# Antibody Fv variants against an EF-hand domain-containing protein from Cyanobacteriota

Target sequence, possibly a single domain of the protein: MVTQIMVQPSSWVEAGIQIQKVRGLNLFKFTDELQTHLEMLLDKHKDNTLTEAEAAEFAGITELDRIFTLINARMIAESPVTTRDN

Starting Fv, with heavy chain (HC) and light chain (LC) each numbered sequentially: VH: QVQLVQSGAEVKKPGASVKVSCKASGYSLSKYAINWMRQAPGQGLEWMGWISFAPSQTTYADKFQGRVTFTLDTSISTAYMELSRLRSDDTAVYYCARARGFGYSFINGFDIWGQGTLVTVSS VL: DVVMTQSPLSLPVTLGQPASISCRSSQSLSSEDIVSVLHWYLQKPGQSPQLLIYLLFMLASGVPDRFSGSGSGTDFTLKISRVEAEDVGVYYCMQLNEYSATFGQGTKLEIK

Predicted starting complex, target first:
């Protein structure tokens, strides 16, 4: 059984996640907009200048990143990949 | 130009420690994880572990747990690997490598490698 | 611990002919508890390793399309449709997850 620990749902779930198709697999990636926002929060994190609200947002986006990374890895691991005919 | 430049070769005696540096240029060290590998003469590659700044996380391979320490100094864009209580079978070329992608140290492979640092342990 | 077993360990190939390298893991890439990924590296003589194929089948930047990766479960294959002189070196598969990474023992490709 997988226990889901929910960080506050990021408002970026709908607008910040897109699907790309690679060799017949649907893989997730951040939109450019979310990626840019995350990089801004990263700079503040490096400088220890995140506000409390920004720290919560950073944690939520980081958790989205981890979740979709693991989903992509599982989709690849569980799907056969064959060489195309040459 | 994105690159990792490692410190020079070292000769150590058994029981000593070595600290290898890995300086990143052309990208932000805080954005990508660093993995450490080694390769004994004539042998294959062996993973030692990884470190990332964001999220702040460090993982050591079981074989090296208790003997190796990874650190980052983002102010000078440099990662470090320190291996203590050296033995003659620690003689190897040590590599740092960048894992591709934010927080994704394990998923996208190691796309940029340092040139390697030969550490020779002899009495 | 996951063990990665490569075959063959030595692979002499005639220029222009295909080559195939096998990599087998002791555990499936996707288990109930842990998800792993598979990558391929090439170490040319006297050089650092370079990423060749990531995520089983994705070609790294600058890698020609005569290289391909395939497989599932525990069995994975790297293929070169036509071997060129610049392909000489040692090929490593690597299984990686959040907690560990393991390289195969390497396959030395040589021109005969």
């Amino acid at each position: 059984m997988v226990t889901q620990i929910m960080v506050q749902p990021s408002s970026w779930v709908e607008a910040g996640i897109q699907i790309q198709k690679v060799r017949g697999l649907n893989l997730f990636k951040f939109t450019d907009e979310l990626q840019t926002h995350l990089e801004m929060l990263l700079d503040k994190h490096k400088d220890n200048t995140l506000t409390e609200a920004e720290a919560a947002e950073f944690a939520g986006i980081t958790e989205l990143d981890r979740i979709f990374t693991l989903i992509n890895a599982r989709m690849i691991a569980e799907s056969p990949v064959t060489t195309r005919d040459n | 130009q994105v690159q990792l430049v490692q410190s020079g070769a070292e000769v150590k005696k058994p029981g000593a420690s070595v600290k290898v540096s890995c300086k990143a240029s052309g990208y932000s060290l805080s954005k990508y994880a660093i993995n450490w590998m080694r390769q004994a003469p004539g042998q294959g590659l062996e993973w030692m572990g990884w470190i990332s700044f964001a999220p702040s996380q460090t993982t050591y391979a079981d074989k090296f747990q208790g003997r190796v320490t990874f650190t980052l100094d983002t102010s000078i864009s440099t990662a470090y690997m320190e291996l203590s209580r050296l033995r003659s079978d620690d003689t190897a070329v040590y590599y740092c490598a960048r894992a591709r992608g934010f927080g994704y140290s394990f998923i996208n492979g190691f796309d940029i490698w340092g040139q390697g640092t030969l550490v020779t342990v002899s009495s | 611990d996951v063990v990665m077993t490569q075959s063959p360990l030595s692979l002499p190939v005639t220029l222009g002919q295909p080559a195939s390298i096998s990599c087998r893991s002791s555990q499936s890439l996707s288990s109930e508890d842990i998800v792993s990924v598979l990558h391929w590296y090439l170490q040319k003589p006297g050089q650092s390793p370079q990423l060749l194929i990531y995520l089983l089948f994705m070609l790294a930047s600058g890698v020609p399309d005569r290289f391909s990766g395939s497989g599932s479960g525990t069995d994975f294959t790297l293929k070169i449709s036509r071997v060129e002189a610049e392909d000489v070196g040692v090929y490593y598969c690597m299984q990686l997850n959040e907690y560990s990474a393991t390289f195969g023992q390497g396959t030395k490709l040589e021109i005969k």

All structures and effects on binding described here come from computation, and none has been measured.

## The CDR-H3 loop

Step 1 introduces HC F106V/LC E98T into the starting Fv, the initial working design. HC F106 rests against target T69 and L70, while LC E98, in CDR-L3, forms a salt bridge with target R66. The pair is predicted to destabilize the complex and is not kept. No reliable binding pose emerges. Lost hydrophobic bulk and the lost charge pair are both plausible causes.

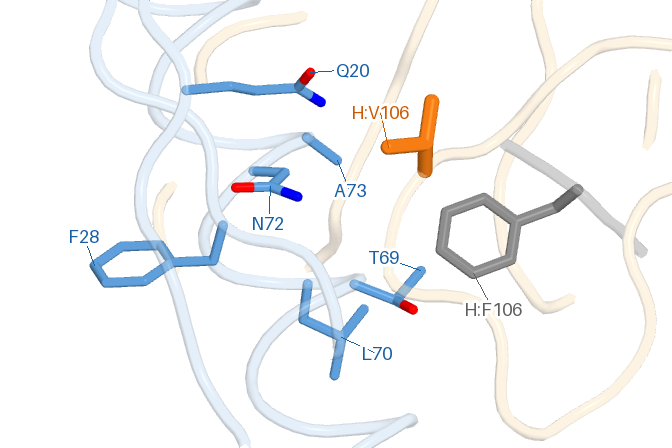
HC F106V overlaid on the earlier pose near target T69, L70 and A73, with the old side chain gray, the new one orange and target residues blue. Each close-up shows one of several predicted models, with close polar atoms joined by dashes; the text goes by what most predictions agree on, which may be fewer bonds.

Step 2 makes the single substitution HC F106D, replacing the same ring against target T69 and L70. Destabilization is predicted, so the phenylalanine stays. The variant cannot be placed with confidence, but a carboxylate is probably costly to bury beside a leucine and a threonine methyl group.

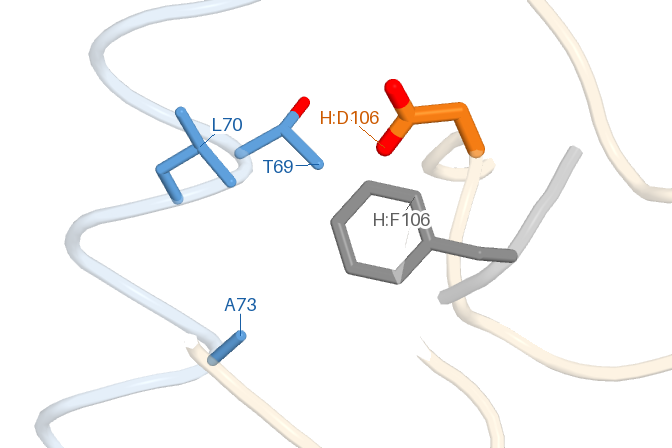
HC F106D overlaid on the earlier pose, with target T69, L70 and A73.

Step 3, HC F102I, changes a residue that touches target L38, L42, T62 and D65. Predicted stability is about the same, and the working design is unchanged. Isoleucine keeps only target L38 and L42. Elsewhere, HC S105 gains hydrogen bonds to target D65, and LC L29 loses target A77. These shifts may offset one another, and the ring appears dispensable.

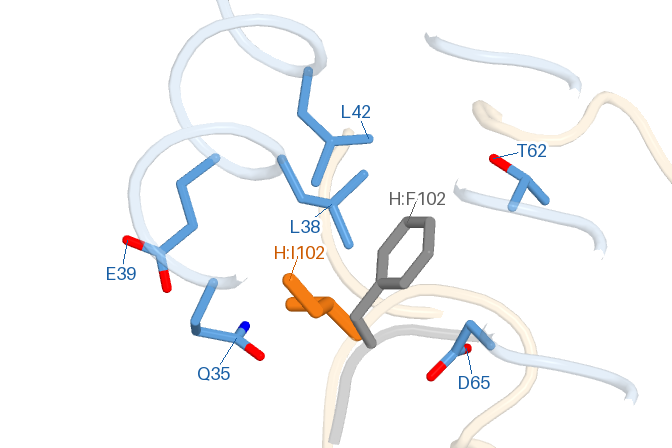
HC F102I among target L38, E39, L42, T62 and D65.

## CDR-L1 and the centre of CDR-H3

Step 4 tests LC S31W in CDR-L1, where the serine makes a backbone hydrogen bond to target R74. The substitution is predicted to stabilize the complex and enters the working design. The tryptophan has no persistent contact with the target, although HC S105 gains a hydrogen bond to target D65. The local contacts do not explain the improvement.

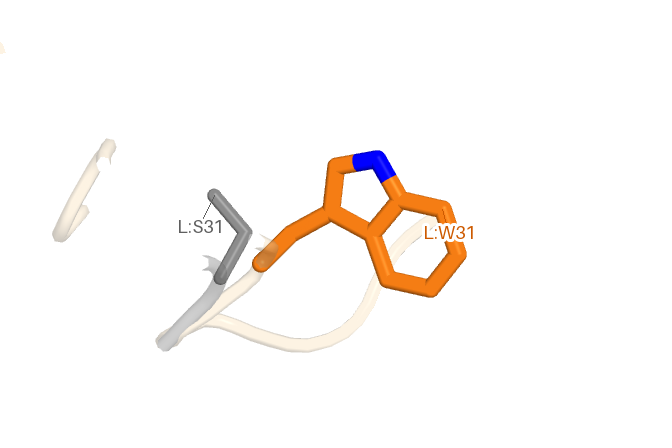
LC S31W, with no target residue near enough to be drawn.

Step 5 combines HC G103L/I107M in CDR-H3. The glycine only grazes target D65, and the isoleucine lies against target T69. A more stable complex is predicted, and both substitutions are carried forward. HC L103 meets target L38, F58 and D65, while HC M107 keeps target T69. HC F102 shifts from target T62 and D65 toward E39. Leucine may fill hydrophobic space that glycine leaves empty, but neither substitution is tested alone.

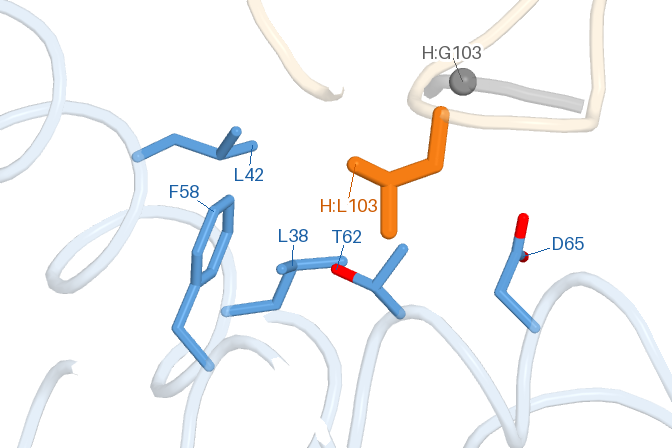
HC G103L with target L38, L42, F58, T62 and D65.

Step 6 is HC Y104H/LC L29V. The tyrosine contacts target T62, D65 and R66, with a backbone hydrogen bond to D65, and the leucine touches target A77. Together they are predicted to destabilize the complex strongly and are set aside. No dependable pose is obtained. Both replacements are smaller, so packing could suffer at either site.

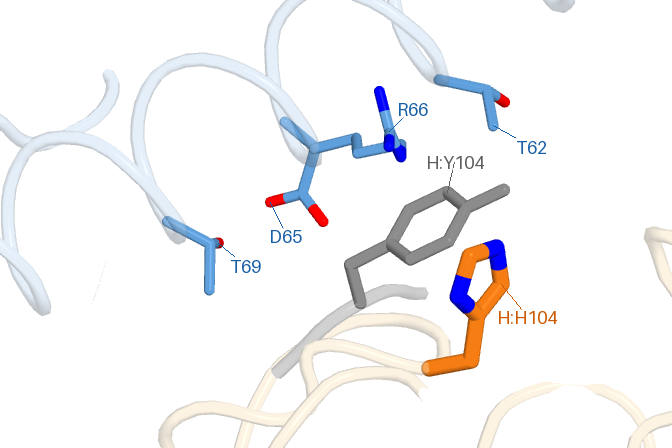
HC Y104H overlaid on the earlier pose, with target T62, D65, R66 and T69.

Step 7 places LC L29K/S36V in CDR-L1, where the leucine sits against target A77 and the serine just brushes it. The prediction is a large destabilization, and neither is retained. The binding geometry is uncertain. A charged lysine may suit the alanine poorly, or a branched valine may distort the loop.

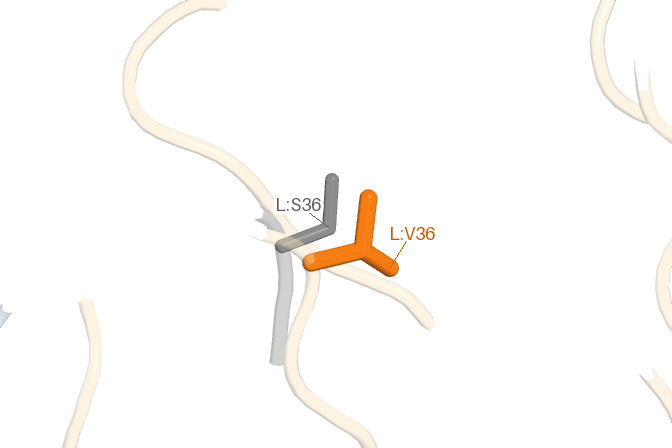
LC S36V, with no target residue within drawing range.

## The target's E39–H45 face and strand patch

Step 8 makes HC K31R in CDR-H1. In the working design, this lysine lies along target L42 and forms a salt bridge with target D43. The change is predicted to leave stability essentially unaltered, so lysine remains. Arginine preserves both interactions and adds contact with target E39, while HC L103 loses target F58. Either long, positive side chain seems to suit this acidic patch.

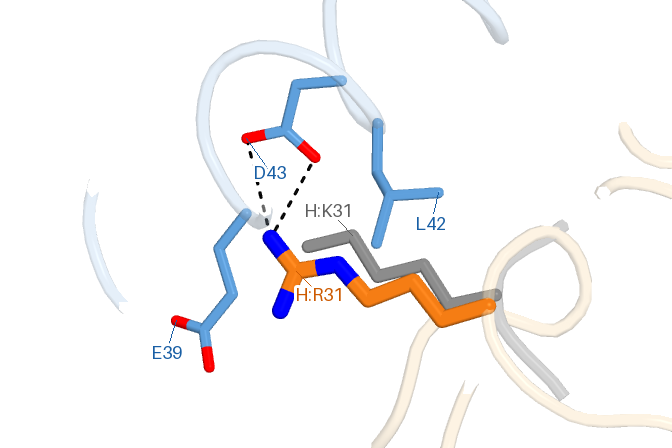
HC K31R beside target E39, L42 and D43.

Step 9 introduces LC F57I/E98N. The CDR-L2 phenylalanine is surrounded by target V22, R23, L25, I76 and V81, and the glutamate pairs with target R66 and touches L70. A much less stable complex is predicted, and the variant is dropped. Without a trustworthy pose, the cost cannot be divided between the missing ring and the missing negative charge.

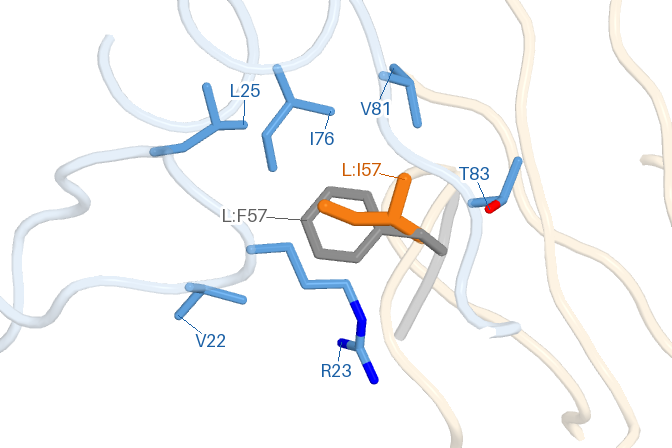
LC F57I with target V22, R23, L25, I76 and V81.

Step 10 tests HC F102R in CDR-H3, where the phenylalanine now contacts target E39 and L42. This is predicted to stabilize the complex, and arginine joins the working design. It forms a salt bridge with target E39 while staying against L42. Its aliphatic stem probably supplies the packing that phenylalanine or isoleucine provides, and its tip adds a complementary charge.

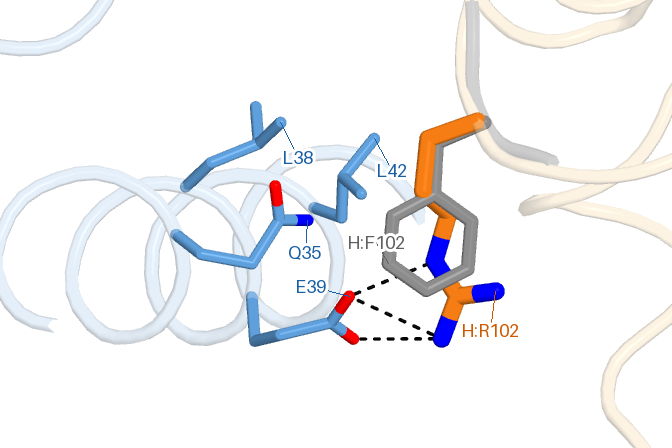
HC F102R with target Q35, L38, E39 and L42.

Step 11, HC A54T, alters a CDR-H2 residue in only marginal contact with target L42, H45 and F58. The substitution is predicted to destabilize the complex and is not adopted. Threonine packs against those residues and hydrogen-bonds to target H45, so the added contacts do not account for the result. Crowding or burial of the hydroxyl may outweigh them.

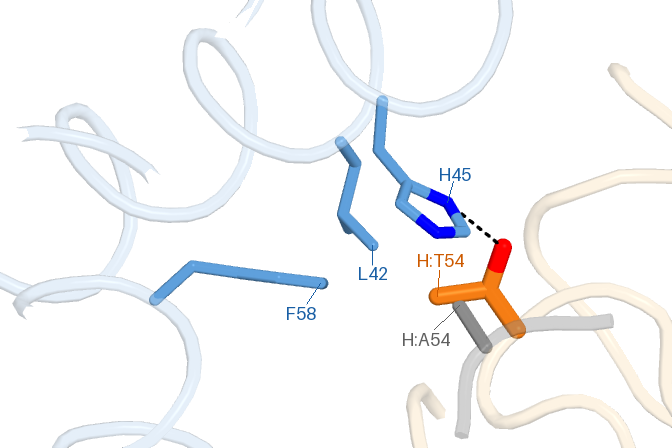
HC A54T next to target L42, H45 and F58.

## CDR-L1 and CDR-L2

Step 12 makes LC S36D at the serine that skims target A77. Strong destabilization is predicted, and the serine is kept. The variant has no well-defined pose. Aspartate may bring charge into a poorly solvated space or disturb the loop. A need for a small, neutral residue would also fit step 7, although valine is not tested alone.

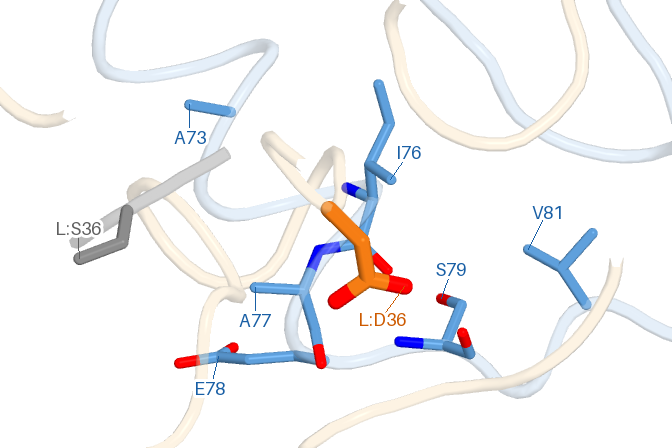
LC S36D overlaid on the earlier pose, with target A73, I76, A77 and E78.

Step 13 is LC S30L, at a serine that hydrogen-bonds to target R74 and E78 and sits close against E78. It is predicted to destabilize the complex greatly, leaving the working design as it stands. The new contacts cannot be assigned reliably. Leucine lacks the hydroxyl and probably fits badly beside these charged residues.

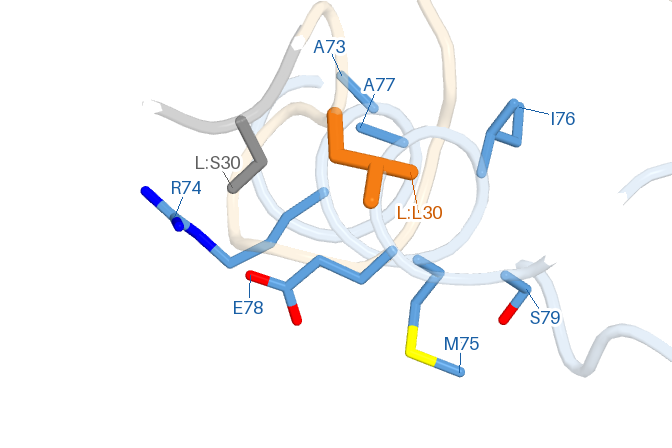
LC S30L overlaid on the earlier pose, with target R74, A77 and E78.

Step 14 applies LC F57V to the ring nestled among target V22, R23, L25, I76 and V81. The complex is predicted to lose stability, so phenylalanine remains. Valine instead contacts target V81, T82 and T83, with a backbone hydrogen bond to T83. LC L59 and S68 also reach target T83, and LC G69 bonds to target T82, but target V81 loses its contact with LC L56 and its backbone pairing with LC G71. Valine seems too short to span the hydrophobic patch, as isoleucine may be in step 9.

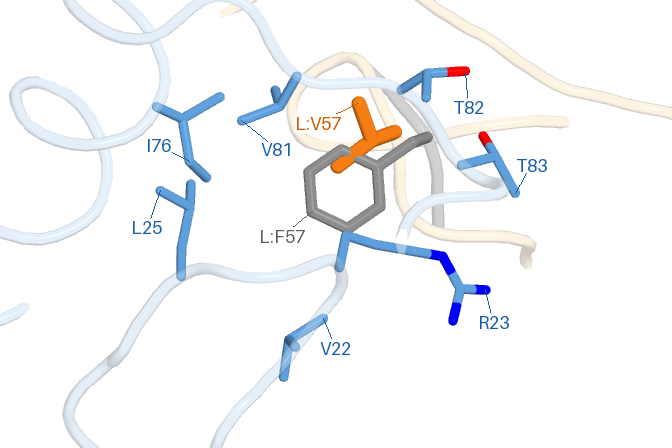
LC F57V with target V22, L25, I76, V81, T82 and T83.

## CDR-H1, CDR-H3 and CDR-L1

Step 15 tests HC K31Y. The lysine now forms salt bridges with both target E39 and D43 and touches L42. A large destabilization is predicted, and the substitution is discarded. Tyrosine packs against target L42 and D43 and hydrogen-bonds to the D43 side chain and backbone, while HC R102 gains packing against target E39. These contacts apparently cannot replace the positive charge, which arginine preserves in step 8.

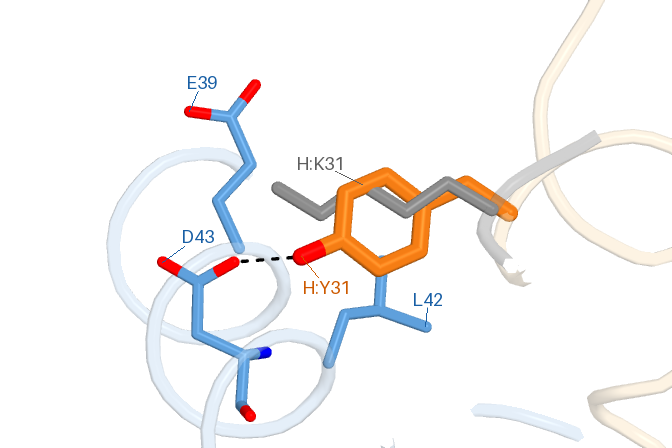
HC K31Y beside target E39, L42 and D43.

Step 16 combines HC Y104F/LC D33E. The tyrosine lies against target T62 and R66 with a backbone hydrogen bond to D65, and the CDR-L1 aspartate scarcely reaches target R74. The pair is predicted to destabilize the complex strongly and is not carried forward. HC F104 keeps the backbone bond but packs against target D65 and T69 instead. LC E33 remains peripheral, and LC E98 loses target L70. The tyrosine hydroxyl may help position the ring, though an effect of the LC substitution cannot be excluded.

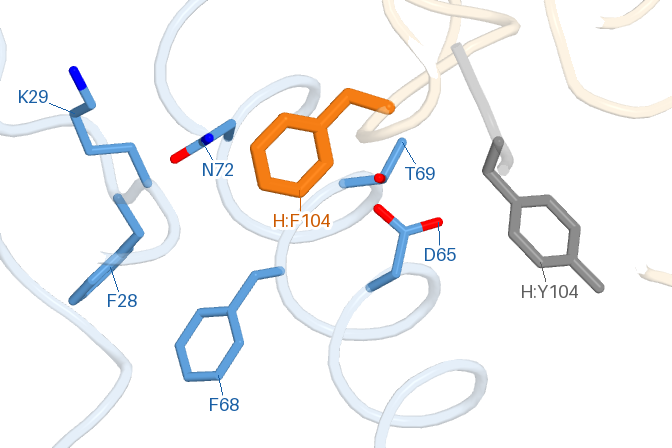
HC Y104F, with the old binder overlaid on the new pose, near target F28, D65, F68 and T69.

## The whole interface

The best design carries HC F102R/G103L/I107M and LC S31W, and is predicted to form a far more stable complex than the starting Fv, with a confidently modelled interface.

Its sequence: VH: QVQLVQSGAEVKKPGASVKVSCKASGYSLSKYAINWMRQAPGQGLEWMGWISFAPSQTTYADKFQGRVTFTLDTSISTAYMELSRLRSDDTAVYYCARARGRLYSFMNGFDIWGQGTLVTVSS VL: DVVMTQSPLSLPVTLGQPASISCRSSQSLSWEDIVSVLHWYLQKPGQSPQLLIYLLFMLASGVPDRFSGSGSGTDFTLKISRVEAEDVGVYYCMQLNEYSATFGQGTKLEIK

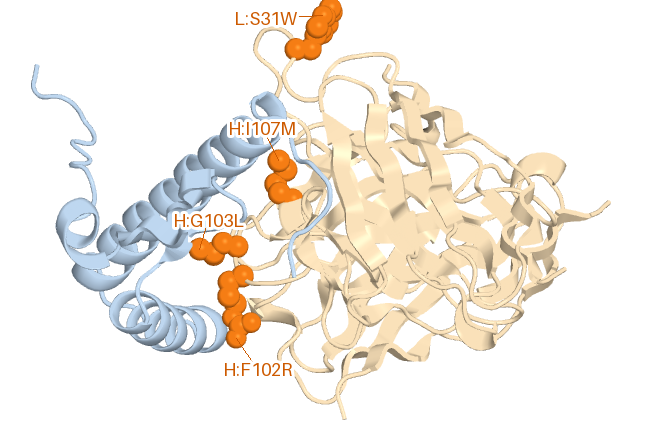
The final complex, with the target pale blue, the binder pale orange and side chains that differ from the start as orange spheres.

The predictions favor long, positive side chains at HC 31 and HC 102, facing the acidic patch of target E39 and D43 while packing against L42. Nearby, they favor leucine at HC 103 together with methionine at HC 107, against target L38, T62, D65, T69 and L70. On the LC, they favor phenylalanine at 57 to span target V22, L25, I76 and V81, a hydrogen-bonding serine at LC 30 for target R74 and E78, and a small, neutral residue at LC 36. Tryptophan is preferred at LC 31 for reasons that remain unclear.

HC Y104, LC L29 and the salt bridge from LC E98 to target R66 appear worth keeping, though the evidence comes only from paired substitutions. Phenylalanine is also preferred at HC 106 in the starting background, although it is not among the final design's main contacts.

The predictions disfavor aspartate at HC 106 or LC 36, loss of the charge at HC 31, a smaller side chain at LC 57, and added bulk at LC 30 or HC 54. As HC A54T and HC K31Y show, extra hydrogen bonds alone do not ensure a more stable predicted complex.